Side-chain swaps in a minibinder for an Actinomycetes protease

The target is a protease from Actinomycetes, with the sequence: MAPRDTFTRGTGRGSPVSVLVAGIGNVFLRDDGFGVEVARRLMRRGGLPDEAAVLDVGIRGMHLAYRLLDGCAGLLLVDTVHRDGAPGTLYRLEHDLEGTGPGAGLDGHGMDPATVLATLDGLAAVHGIDRPVDRVLVLGCEPAELDEGMGLSEVVADAVEPALVAVDEMVALLLDDTVDAGPAAALP

The starting binder is: MLLAKMEKDGVVYELDEKSSGRIALFVTLPKGKRPSPALDEEAFAFARRNNVPRPDNPPIYRIH

In silico complex, binder last:
Amino acid sequence: MAPRDTFTRGTGRGSPVSVLVAGIGNVFLRDDGFGVEVARRLMRRGGLPDEAAVLDVGIRGMHLAYRLLDGCAGLLLVDTVHRDGAPGTLYRLEHDLEGTGPGAGLDGHGMDPATVLATLDGLAAVHGIDRPVDRVLVLGCEPAELDEGMGLSEVVADAVEPALVAVDEMVALLLDDTVDAGPAAALP
Amino acid sequence: MLLAKMEKDGVVYELDEKSSGRIALFVTLPKGKRPSPALDEEAFAFARRNNVPRPDNPPIYRIH
């Protein structure tokens, strides 16, 4: 007999989630929906470790910030990025949590990592939480089309399957970080 | 554990072995420099020179 609770694994009362995968972007701006499409594909596929969870954030930065107040060791943001590469190019990046320079996000558009994390820092301070996220990676895709409309361009849509593989790999890496910091035999 | 580190033209390359046995390849870029296929190839050549001919994943870039 399968469990009856719709939130059995994700209720927050079971095993703690160590890694969060957040799909970012506006699905109504063509390729800007890339991160959301990857997140939705991961939710349908399943198969991430129990210590990882996937969130379809879209453009709801406050929702993401509040979710992060529950804490997580690693955050993987899936989004479009502009690095002057060919459309559809995937980038694996690490966001510098210790940086003190002006975020490029002073001119950011509300959902770049720096803006979300600055919002999180403000909320964490109000709630007395010291370090809600330990490490942030980004899986970025160079967009081809950002006009109004739904659906990914062909070249960005072709990057979705490789992106699922990249997510699996980057989640594994983030989980390794928690093992490297923790006791190796704590739960044998 | 840091297996190897190289700095070339302001770019820092690192091989890191995780407790799982996974080997990660990191490339730290100076301000204004961007990921590129040429940097990927340099990072893989660095890995090969250090007896890691096929790191488990493509490089992860640290940028400012």

Nothing here was tested in the laboratory, so all structures and effects on binding are computed predictions.

The first mutant, R22Y, replaces an arginine on the binder's third strand that forms a salt bridge with Asp176 in a target helix. With this swap, predicted affinity falls. The model cannot place the mutant reliably, so its contacts are unknown, but a neutral tyrosine presumably cannot replace the charge pairing.

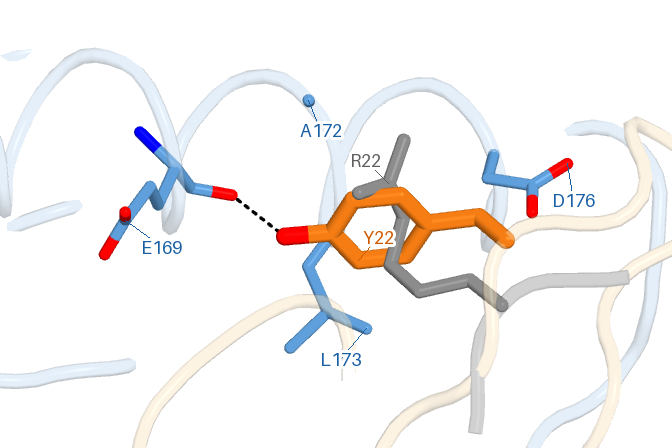
R22Y is shown near the target's Ala172, Leu173 and Asp176, with the old side chain gray, the new one orange and target residues blue. The close-ups each come from a single predicted structure, whose polar contacts are dashed; a bond that most other predictions lack is treated as absent in the text.

R62H alters the binder's fourth strand, where Arg62 forms a salt bridge with the target's Glu94 while lying near the like charge of its Arg135. The target is expected to be bound worse than by the working design, still the starting sequence. No dependable pose emerges. Histidine, shorter and mostly uncharged, is probably a poor partner for Glu94.

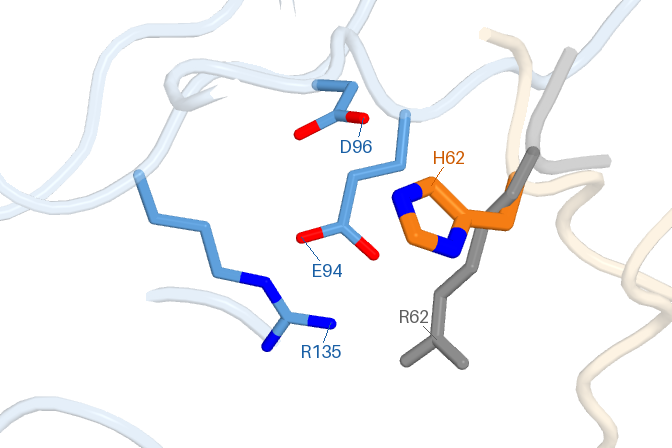
R62H is shown with the target's Glu94, Asp96 and Arg135.

R22F puts phenylalanine in place of the arginine paired with the target's Asp176. This mutant is predicted to bind more loosely. Its placement is uncertain, but a ring with neither charge nor hydrogen-bonding groups likely has little to offer a carboxylate.

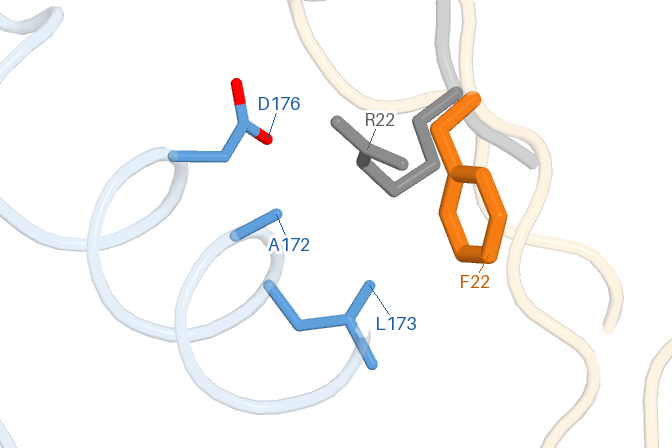
R22F is shown beside the target's Ala172, Leu173 and Asp176.

R62E reverses the charge of the binder residue that pairs with the target's Glu94 and sits near its Arg135. The modelled complex is less stable, with no trustworthy arrangement. Glutamate might attract Arg135 but would repel Glu94; together with the histidine result, this suggests that pairing with Glu94 matters more.

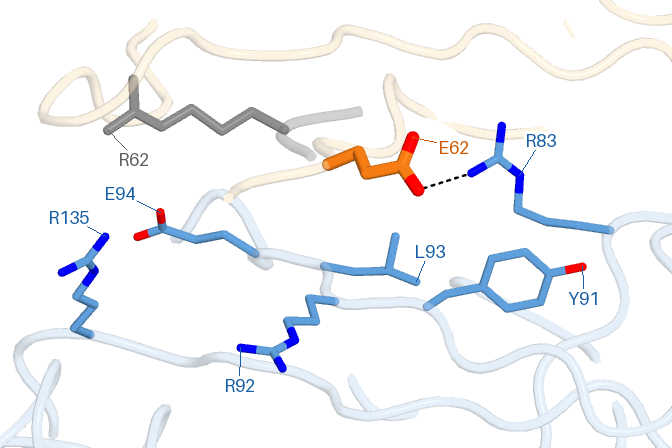
R62E is shown near the target's Arg92, Leu93, Glu94 and Arg135.

S19Y changes a binder loop serine that hydrogen-bonds to the target's Asp180 through both backbone and side chain. When tyrosine goes in, computed affinity drops. The binding mode is unresolved, though the large ring may simply not fit where this loop meets the helix.

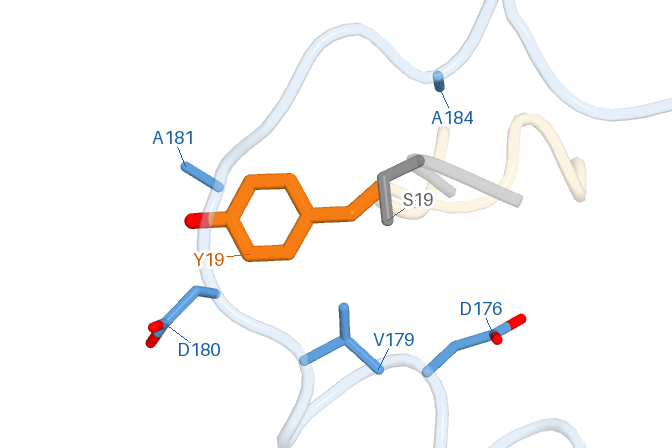
S19Y is shown with the target's Asp176, Val179 and Asp180.

R22H trades the arginine bridging to the target's Asp176 for histidine. Binding is predicted to be poorer than in the working design. His22 only grazes Asp176, and the binder's Asn57 loses its packing on the target's Glu169. All three rings tried here seem to lack what arginine supplies, a positive charge with long reach.

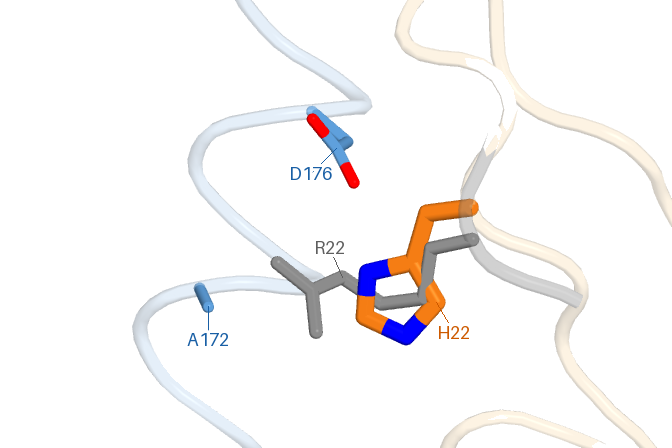
R22H is shown next to the target's Ala172 and Asp176.

P58W replaces a binder loop proline that rests against the target's Arg92. The mutant is expected to bind about as tightly as the working design, and the swap is not kept. Trp58 also lies against Arg92, while the binder's Asn57 slips off the target's Glu169. The added bulk apparently brings no net benefit.

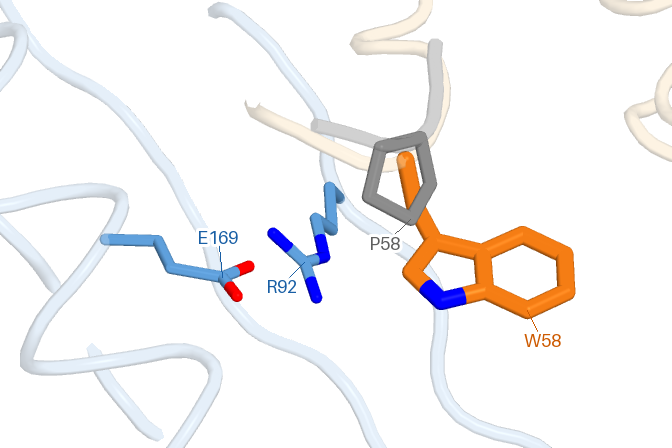
P58W is shown with the target's Arg92 and Glu169.

S20E changes the binder loop serine that hydrogen-bonds to the target's Asp176. Following this swap, the computed complex is less stable. The model finds no convincing fit, plausibly because a hydrogen-bond donor has become a negative charge facing an acidic stretch of helix.

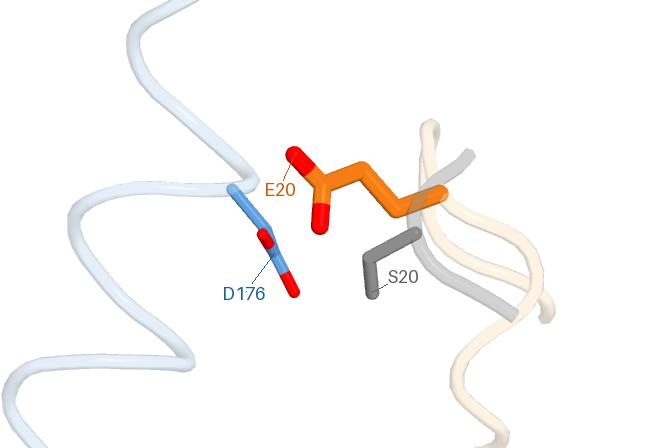
S20E is shown beside the target's Asp176.

R34K shortens a binder loop residue that leans on the target's Asp84 and forms a salt bridge with it. Predicted affinity roughly holds, and the working design keeps arginine. Lys34 retains the bridge and packs against the target's Arg83, so either positive side chain seems to serve. Elsewhere, the binder's Ser19 loses its hydrogen bonds to the target's Asp180, which suggests these are dispensable.

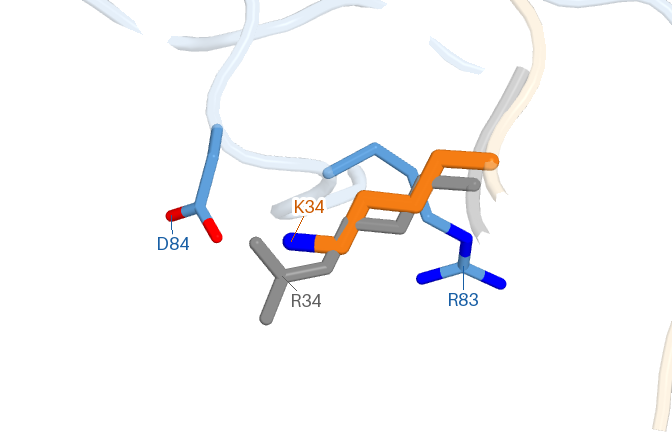
R34K is shown with the target's Arg83 and Asp84.

K18M affects the binder's second strand, where Lys18 lies against the target's Leu173 and Asp176, bridges to Asp177 and sits near the like-charged Arg135. The target should be bound about as well as before, the model predicts, and lysine stays. Met18 packs against Asp176 and Asp177, while the binder's Ser19 shifts its hydrogen bonding from Asp180 to Asp176 and its Ser20 adds a backbone bond there. These bonds, and relief from Arg135, may offset the lost salt bridge.

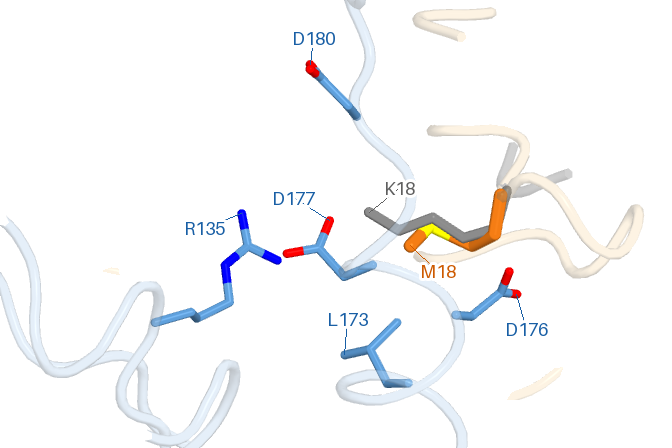
K18M is shown among the target's Arg135, Leu173, Asp176, Asp177 and Asp180.

H64Y replaces the binder's C-terminal histidine, which just brushes the target's Asp96. The mutant is modelled as binding more loosely and cannot be positioned with confidence. So faint an original contact does not explain the loss.

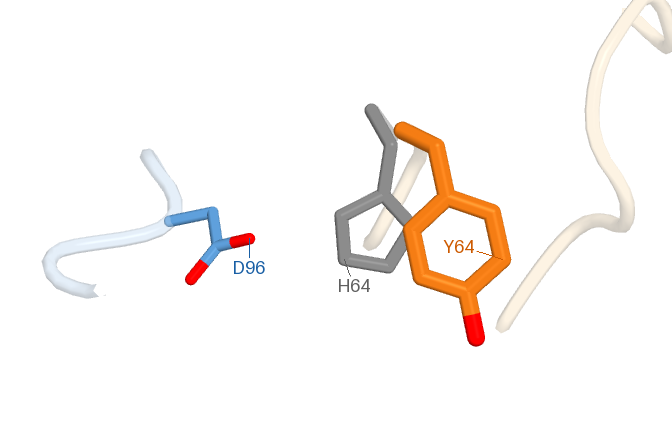
H64Y is shown near the target's Asp96.

A24M lengthens an alanine on the binder's third strand that has only glancing contact with the target's Leu173. The complex is predicted to be less stable, and its geometry is uncertain. Although methionine could suit a leucine neighbor chemically, there may be too little room for it.

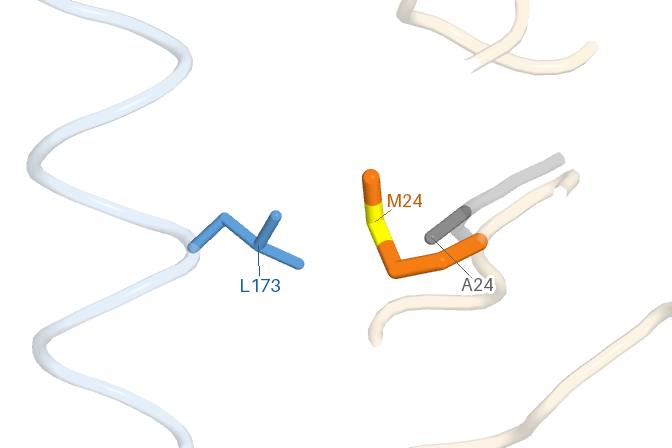
A24M is shown beside the target's Leu173.

I63E swaps a loop isoleucine near the binder's C-terminus that packs against the target's Arg83 and Leu93. With glutamate in place, predicted affinity rises, and this mutant becomes the working design. Glu63 gives up Leu93 but stays against Arg83 and forms a salt bridge with it. The binder's Arg34 now also meets Arg83, although its Asn57 leaves the target's Glu169. Complementing the arginine's charge is probably worth more than the hydrophobic contact surrendered.

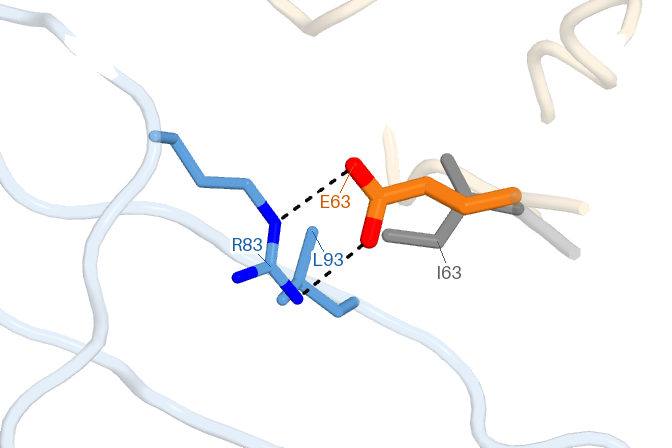
I63E is shown with the target's Arg83 and Leu93.

P58G, made on the design carrying Glu63, removes the proline ring that lies against the target's Arg92. The target is expected to be bound better than by the working design, and the swap is carried forward. Gly58 hardly reaches Arg92, and the binder's Ile60 loses contact with the target's Leu137. However, the binder's Asn57 now packs against the target's Glu169 and Met170 and hydrogen-bonds to the Glu169 backbone. Since tryptophan brought no gain here, the benefit likely comes from backbone freedom that lets the neighboring asparagine settle.

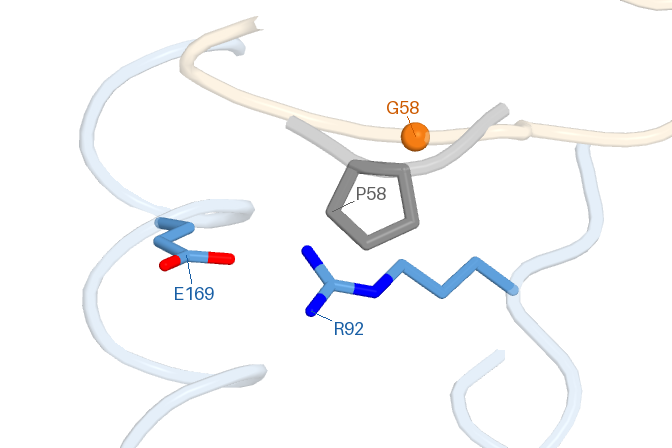
P58G is shown with the target's Arg92 and Glu169.

A24S, made on the I63E/P58G design, adds a hydroxyl to the alanine at the fringe of the target's Leu173. The mutant is predicted to bind more tightly and becomes the working design. Ser24 still scarcely meets Leu173, while the binder's Lys18 gains packing against the target's Asp180. A small residue apparently fits where methionine does not, but the contacts leave serine's advantage over alanine unexplained.

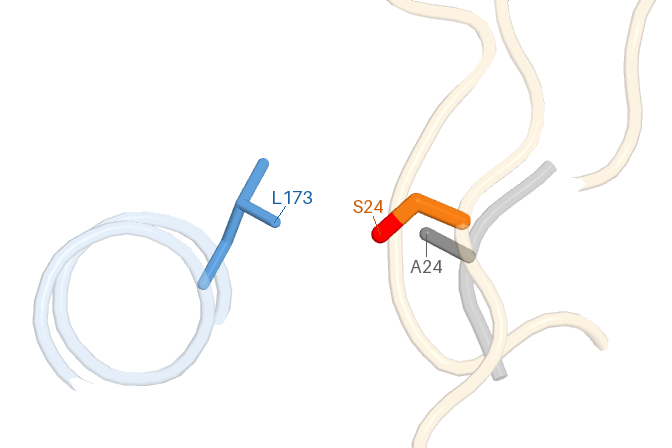
A24S is shown next to the target's Leu173.

The best design overall is I63E/P58G/A24S, which has a confidently modelled interface and is predicted to bind far better than the starting binder. Its sequence is: MLLAKMEKDGVVYELDEKSSGRISLFVTLPKGKRPSPALDEEAFAFARRNNVPRPDNGPIYREH

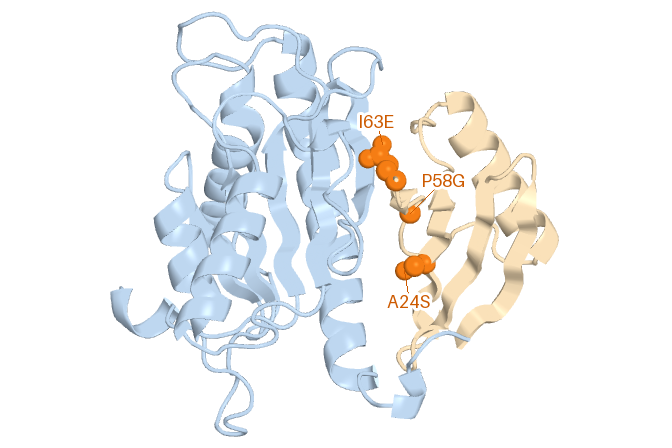
The final complex shows the target in pale blue and the binder in pale orange, with the side chains changed from the start as orange spheres.

For this target, the predictions favor matching charges around a paired strand. The binder's Tyr61 makes backbone hydrogen bonds with the target's Arg92 and Glu94, and its Ile60 packs against Arg92 and Leu93, though neither position was varied. Next to them, the binder does best with arginine at 62 for the target's Glu94 and glutamate at 63 for its Arg83. Arginine or lysine at 34 serves the target's Asp84.

Along the target's acidic helix, the predictions favor arginine at binder position 22 and serine at 20, both directed at Asp176, with serine at 19 and either lysine or methionine at 18. They also favor a small residue at 24, preferably serine, and glycine at 58, which seems to let the binder's Asn57 reach the target's Glu169 and Met170. The swaps they disfavor are aromatic rings at 22, histidine or glutamate at 62, glutamate at 20, tyrosine at 19 or 64, and methionine at 24.